# Tuning a minibinder against a lichenan-specific phosphotransferase enzyme IIA

The target is the lichenan-specific phosphotransferase enzyme IIA component from Bacillota, and the starting design is a minibinder of 91 residues. Every structure and outcome here is a computed prediction, untested by experiment.

Target sequence: MEEVLMEIIANAGSARSKAMESIVKVKNGHSELAKNSIEEANTFLEKAYNVQTKLIQDEVAGNKTELNLLMVHAQDHLMNAMTVRDLAEEIVEIYERFS

Starting design: DLDDDDVEVLASATDEWFVRGNTIEAVAKLVRSKKTGQEYLVGKGIVYDADGKETGKKATLKYEIQKPLSPTTTILLLRAIIILLIFLLSQ

Here is the predicted structure of the unmutated complex.
Amino acid sequence: MEEVLMEIIANAGSARSKAMESIVKVKNGHSELAKNSIEEANTFLEKAYNVQTKLIQDEVAGNKTELNLLMVHAQDHLMNAMTVRDLAEEIVEIYERFS
Amino acid sequence: DLDDDDVEVLASATDEWFVRGNTIEAVAKLVRSKKTGQEYLVGKGIVYDADGKETGKKATLKYEIQKPLSPTTTILLLRAIIILLIFLLSQ
């Protein structure tokens, strides 16, 4: 139960970290490495998405999980990671345009 | 089938996500078939450009409910569907 939600939280955290790394890389002139970090962030988001899909499927099938506060927390991490990934992509693009 | 005419909407949630000049509108609903009484969680997301026109990018999600959901679980799953739609449509 908790392990599934922690898996979402862990993958979302990794995605956020990789997105933040992309900004550091492009600021240091490493545009290709920055793009690779964004792709890694997308891979972690995909993993979290797949776990989220399985969680929905389990709930509608009646295989209950402990959902309340931890589920809200996991969803918040996922939304935050997506926001950071979206902003990191814009920042990398801006740096590429002006370098 | 899940035509708008054939279902009763029991709960609904919406959200918007702005990314790269586009707006993602995501809607999730708990619906009940008027024909069978079967309940579903359904989601639809549509991407609009800066002028408010559909870009043609969209996604749908549908989950058949096997056992009744509590109101709290319903809210959390509607939100989960919205998050998945935003992810799918943001890339």

The binder lays its helix across a mostly helical face of the target. At one end, binder Leu76 meets target Leu67 and Met71, and binder Arg79 hydrogen bonds to target Gln75 and forms a salt bridge with target Asp76. In the middle, binder Leu77, Ala80 and Leu84 gather around target Ile56. At the other end, binder Phe87 rests against target Leu45, Glu46, Tyr49 and Met82.

Strands and loops widen the footprint. Binder Trp17 covers target Met79, Met82 and Thr83 and hydrogen bonds to target Asp86, while binder Tyr63, Ile65 and Gln66 surround target Val60.

Each trial makes one or more swaps in the incumbent, the best design so far, and is judged against it. Swapped residues are always the binder's.

## Trial 1: Leu76 to His and Ile81 to Trp

As far as binding the target goes, Leu76 to His with Ile81 to Trp is predicted to be detrimental. Both positions lie in the binder's helix, where Leu76 touches target Leu67 and Met71 and Ile81 only grazes target Ile56. The variant cannot be placed reliably on the target, so there are no new contacts to read. A polar ring at 76 or a bulky one at 81 could be responsible. The starting design remains the incumbent.

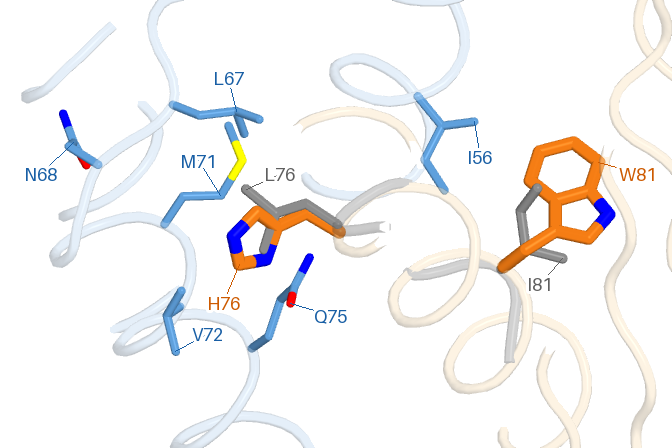
Leu76 to His and Ile81 to Trp near target Ile56, Leu67 and Met71, with old side chains in gray, new ones in orange and target residues in blue. Here and below, any dashes link polar atoms that lie close in one sampled model; some don't hold up in repeat predictions, and the text doesn't count them.

## Trial 2: Leu76 to Lys

If Leu76 to Lys is tested, it should come out level with the incumbent. Lysine gives up leucine's contact with target Met71 and its backbone hydrogen bond to target Gln75. It still lies against target Leu67, and it hydrogen bonds to that residue's backbone and to target Asn68. The new polar bonds seem to repay what is lost, suggesting that this site can accommodate a flexible, charged side chain. Leu76 stays.

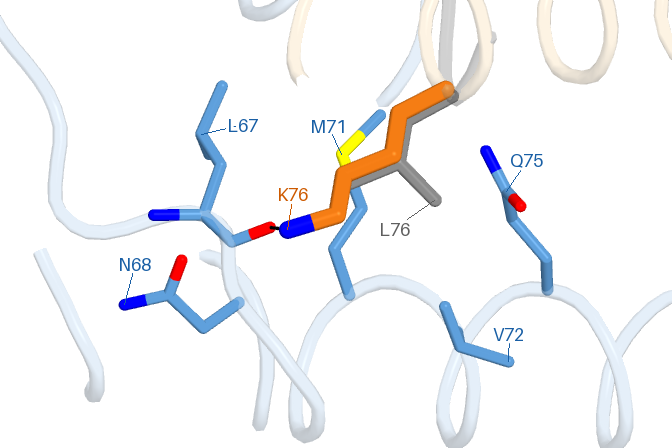
Leu76 to Lys, with target Leu67, Asn68, Met71 and Gln75.

## Trial 3: Thr72 to Glu and Leu76 to Ile

Versus the incumbent, the variant with Thr72 to Glu and Leu76 to Ile is predicted to be the stronger binder. In the binder's helix, Thr72 only brushes target Asn68, and Glu72 finds no lasting partner. Ile76 keeps the contact with target Met71 and the backbone bond to target Gln75, while trading target Leu67 for Asn68 and Val72.

Isoleucine branches closer to the backbone than leucine, which may suit this patch. Glutamate could also help, since it generally favors a helix more than threonine does. Neither swap can take sole credit, and both enter the new incumbent.

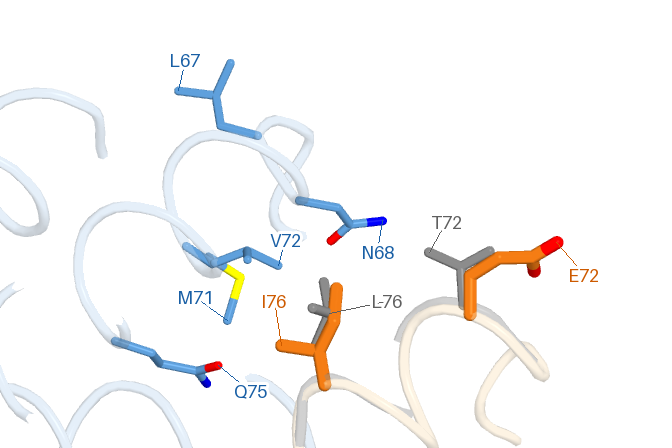
Thr72 to Glu and Leu76 to Ile, with target Leu67, Asn68, Met71 and Val72.

## Trial 4: Leu69 to Phe

Changing Leu69 to Phe leaves the binder's predicted hold on the target neither tighter nor looser. This loop leucine scarcely reaches target Glu59, whereas the larger ring settles against both Glu59 and Val60. Elsewhere, binder Val19 loses touch with target Asp86, so the local gain may be offset. The swap is not kept.

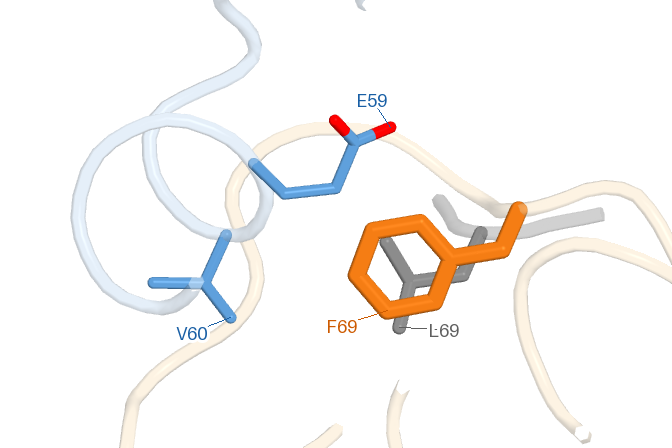
Leu69 to Phe, with target Glu59 and Val60.

## Trial 5: Ile76 to Val and Phe87 to Arg

For binding, Ile76 to Val together with Phe87 to Arg is predicted to be neutral. The shorter valine touches target Leu67 and Met71 but misses Asn68 and Val72. Farther along the helix, Arg87 gives up phenylalanine's contacts with target Leu45 and Met82, stays against Tyr49 and forms a salt bridge with Glu46.

Other contacts fade too, including the hydrogen bond from binder Arg79 to target Gln75. The new charge pair may compensate for these losses, though the paired swaps leave that uncertain. The incumbent stands.

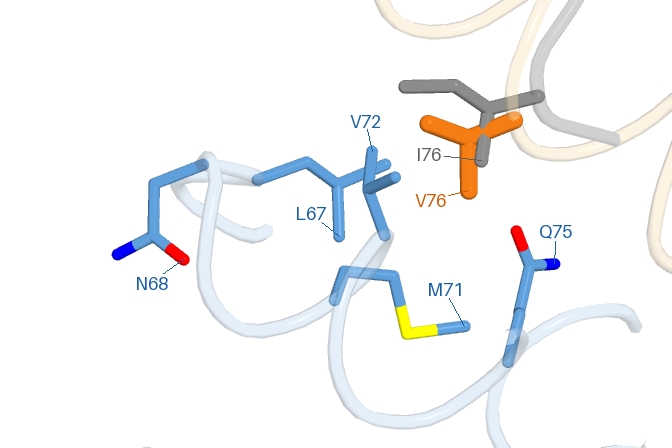
Ile76 to Val, with target Leu67, Asn68, Met71 and Val72.

## Trial 6: Lys67 to Gln and Ile76 to Met

A design carrying Lys67 to Gln and Ile76 to Met should finish about even with the incumbent. In the binder's loop, glutamine touches target Gly62 just as lysine does. Flexible Met76 retains all of isoleucine's partners and adds target Leu67. Both swaps largely preserve the existing interactions, which fits the similar outcome, and neither is adopted.

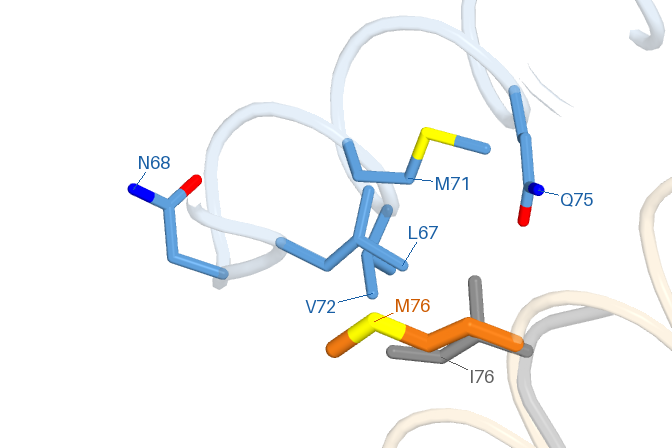
Ile76 to Met, with target Leu67, Asn68, Met71 and Val72.

## Trial 7: Gln66 to Arg and Ala80 to Glu

Compared with the incumbent, the variant with Gln66 to Arg and Ala80 to Glu is expected to be the weaker binder. In the loop, Arg66 keeps the backbone hydrogen bond to target Val60 and the contact with Ala61, but no longer nestles against Val60. In the helix, Ala80 sits against target Ile56, and glutamate extends from there to touch Met71 and hydrogen bond with Gln52 and Gln75.

Those additions may come at a price, because a larger, charged group is pushed into the middle of the interface with no positive partner. The loop swap could also contribute. Both are discarded.

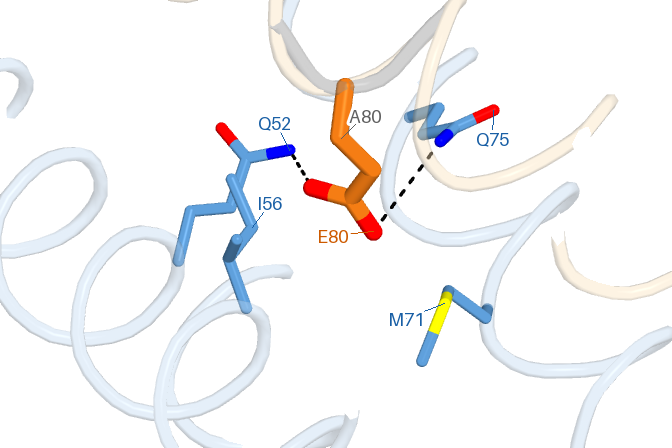
Ala80 to Glu, with target Gln52, Ile56, Met71 and Gln75.

## Trial 8: Ala80 to Leu

With Ala80 to Leu, the binder's grip is expected to be looser. Alanine fits against target Ile56, but with leucine there is no dependable bound arrangement to inspect. Since leucine is uncharged and is the only swap here, size is the likeliest problem: the helix probably passes too close to the target for a large side chain. Crowding would fit the glutamate result as well. Ala80 stays.

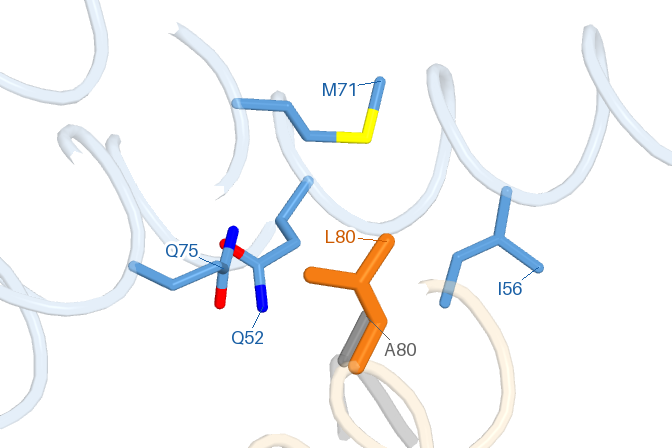
Ala80 to Leu, with target Gln52, Ile56, Met71 and Gln75.

## Trial 9: Asp15 to Lys and Glu25 to Arg

Where binding is concerned, Asp15 to Lys with Glu25 to Arg is predicted to be beneficial. Neither original residue, on the binder's first and second strands respectively, has a stable target contact. Lys15 now reaches target Met79, presumably through the hydrocarbon part of its long side chain, while Arg25 still has no steady partner.

Both swaps also replace negative charge with positive, which may suit a target rich in acidic residues. The new contact and the charge shift cannot be separated here. This pair joins the incumbent.

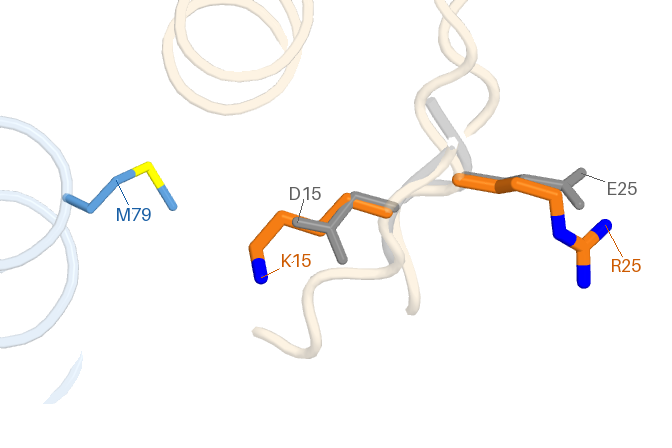
Asp15 to Lys and Glu25 to Arg, with target Met79.

## Trial 10: Glu72 to Thr and Ile76 to Leu

If Glu72 to Thr and Ile76 to Leu are tested together, they should fall behind the incumbent. Position 72 has no steady target contact with either residue. In the current model Ile76 touches target Leu67, Met71 and Val72, while leucine retains just Met71 and the backbone bond to Gln75. Undoing the swaps of trial 3 supports their joint value without showing which matters more. Glu72 and Ile76 remain.

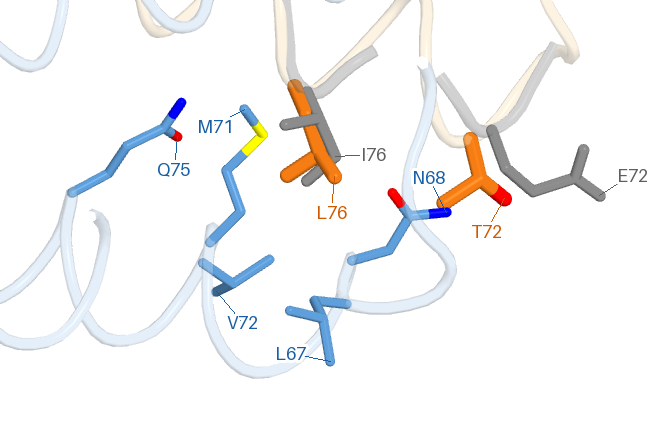
Glu72 to Thr and Ile76 to Leu, with target Leu67, Met71 and Val72.

## Trial 11: Ile76 to Phe and Arg79 to His

Next to the incumbent, the variant with Ile76 to Phe and Arg79 to His is predicted to be the weaker binder. Phe76 reaches target Leu55 and lies against Leu67, Met71 and Gln75, but loses Val72 and the backbone bond to Gln75. Histidine, shorter than arginine and usually uncharged, makes neither the salt bridge to target Asp76 nor the hydrogen bond to Gln75, which it only skims. Losing these polar links is a plausible cost, although the ring at 76 may share the blame. Neither swap is kept.

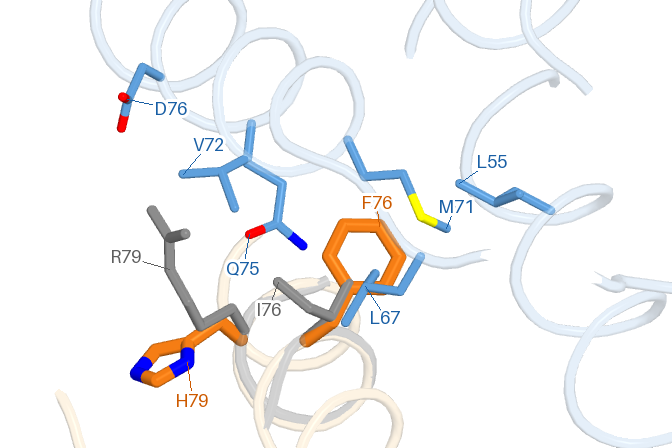
Ile76 to Phe and Arg79 to His, with target Leu55, Met71, Gln75 and Asp76.

## Trial 12: Ile76 to Leu and Arg79 to Val

Swapping Ile76 to Leu and Arg79 to Val loosens the predicted hold. Leucine again misses target Val72. Valine rests against target Gln75, but its nonpolar side chain cannot replace arginine's hydrogen bond or salt bridge. A new contact between binder Thr73 and target Leu67 apparently does not make up the difference. Both replacements of Arg79 point to its value, though each comes with a swap at 76. The incumbent is unchanged.

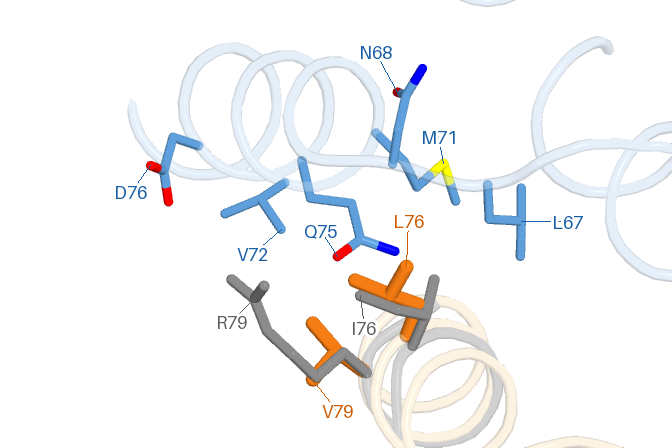
Ile76 to Leu and Arg79 to Val, with target Val72, Gln75 and Asp76.

## Trial 13: Leu41 to Met and Leu77 to Phe

In terms of binding, Leu41 to Met with Leu77 to Phe is predicted to be strongly detrimental. On the binder's third strand, Leu41 lightly touches target Val60, and methionine makes no lasting contact. In the helix, Phe77 keeps leucine's partners, target Ile56 and Glu59, and adds Met71. These modest differences do not explain so large a drop. The ring may crowd the interface, or either swap may disturb the binder's own core. Both leucines stay.

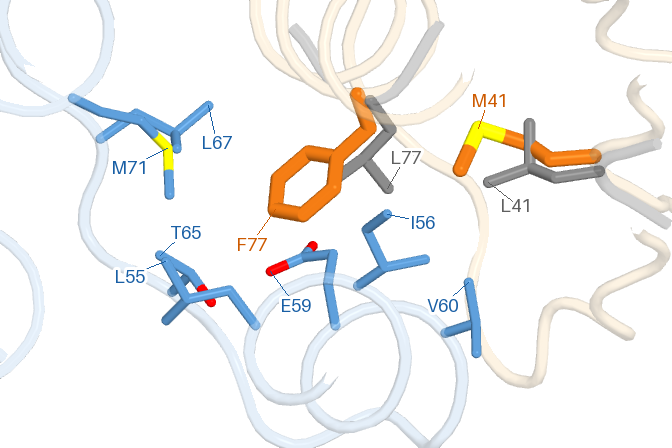
Leu41 to Met and Leu77 to Phe, with target Ile56, Glu59, Val60 and Met71.

## Trial 14: Leu69 to Tyr

Put to the test, Leu69 to Tyr should trail the incumbent. Where leucine hardly reaches target Glu59, tyrosine leans on it and hydrogen bonds to its backbone. Meanwhile, binder Lys67 loses contact with target Gly62, which suggests that the loop shifts to accommodate the ring. As with phenylalanine, a new contact here comes with a loss elsewhere. Leu69 is retained.

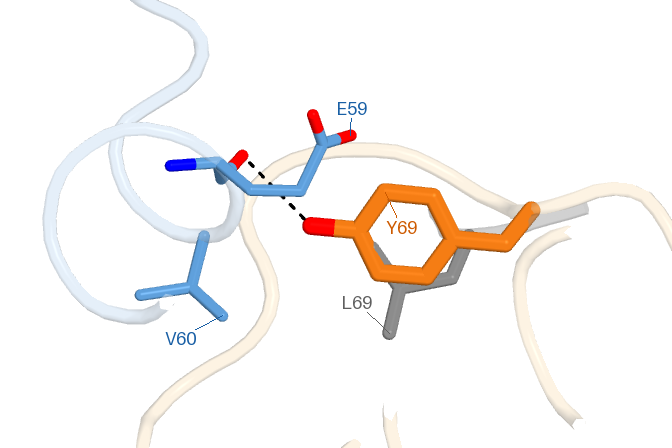
Leu69 to Tyr, with target Glu59 and Val60.

## Trial 15: Phe87 to Trp

Against the incumbent, the Phe87 to Trp variant is modelled as the weaker binder. Tryptophan keeps target Leu45, Glu46, Tyr49 and Met82 as partners and extends to Asn42. Binder Thr73 also gains target Leu67, and binder Ile83 gains target Tyr49. The contacts therefore do not account for the outcome, though the wider ring may fit less comfortably. Phe87 stays.

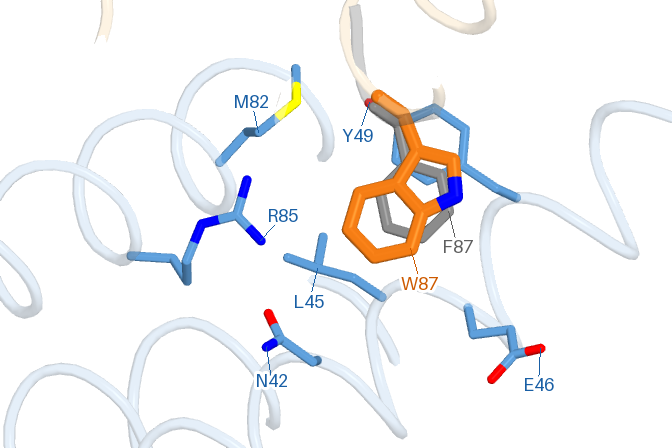
Phe87 to Trp, with target Asn42, Leu45, Glu46, Tyr49 and Met82.

## Trial 16: Leu84 to Asn

Changing Leu84 to Asn makes the predicted hold much tighter. From the binder's helix, leucine presses against target Tyr49, Gln52 and Ile56. Asparagine keeps Tyr49, lets go of Ile56 and hydrogen bonds to target Gln52 and Thr53. Binder Phe87 also loses its contact with target Met82.

This swap is made alone, so the gain belongs to it. Asparagine has a shape much like leucine's, but its amide can donate and accept hydrogen bonds. It probably satisfies polar target groups that leucine merely covers. Asn84 enters the incumbent.

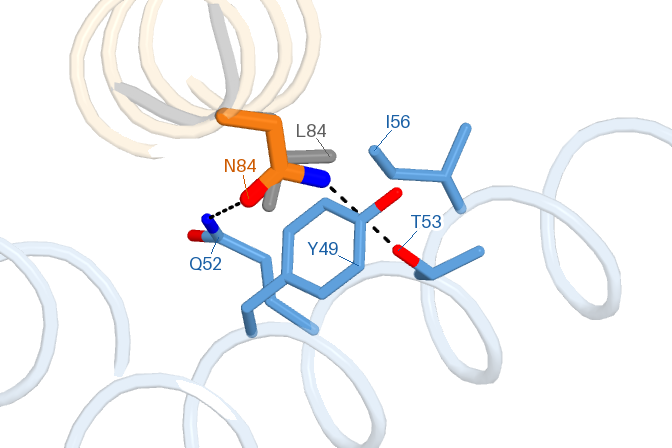
Leu84 to Asn, with target Tyr49, Gln52, Thr53 and Ile56.

## Trial 17: Arg20 to Lys

As far as binding goes, Arg20 to Lys is expected to be neutral. From a binder loop, either residue forms a salt bridge with target Glu89, so the two positive groups appear interchangeable. Binder Leu77 loses a contact with target Leu67 at no evident cost. The incumbent keeps Arg20.

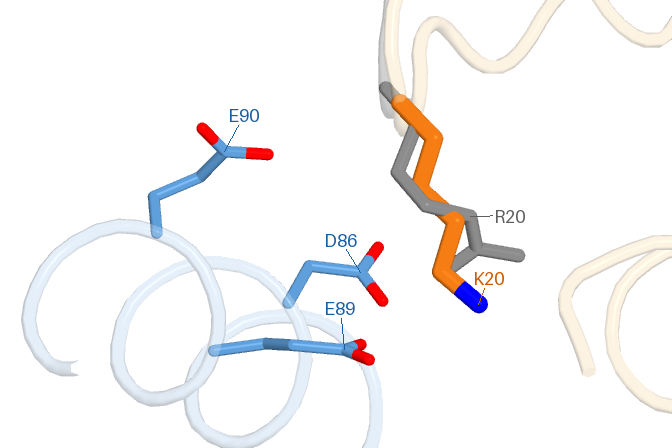
Arg20 to Lys, with target Asp86, Glu89 and Glu90.

## The final design

The best design is the one from trial 16. It carries Asp15 to Lys, Glu25 to Arg, Thr72 to Glu, Leu76 to Ile and Leu84 to Asn. It is predicted to bind far better than the starting design, and its interface is modelled with confidence.

Final design: DLDDDDVEVLASATKEWFVRGNTIRAVAKLVRSKKTGQEYLVGKGIVYDADGKETGKKATLKYEIQKPLSPETTIILLRAIIINLIFLLSQ

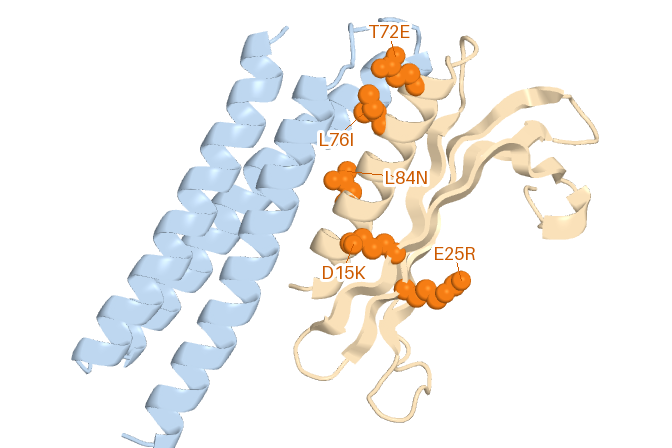
The whole final complex, with the target in pale blue, the binder in pale orange and the side chains that differ from the start as orange spheres.

## What this target wants from a binder

The predictions favor a closely fitting helix whose chemistry follows the target's surface. The clearest preferences are a small residue at binder position 80, against target Ile56, and a compact hydrogen-bonding one at 84, facing target Gln52 and Thr53. Isoleucine at 76, paired with Glu72, suits the patch around target Met71 and Val72, although methionine and valine hold level in the combinations tried. Arg79 appears worth keeping for target Gln75 and Asp76, as does Leu77 beside target Ile56.

At binder position 87, phenylalanine is favored over tryptophan, and arginine may be an alternative through target Glu46. Outside the helix, the predictions favor Lys15 and Arg25 as a pair and accept either arginine or lysine at 20, opposite target Glu89. Binder Trp17, Tyr63, Ile65 and Ile83 supply further aromatic and aliphatic contacts, but are never varied.

The main thing to avoid is bulk added just to touch more of the target. Variants with larger residues at binder positions 69, 77, 80 and 87 often gain contacts, yet none improves predicted binding.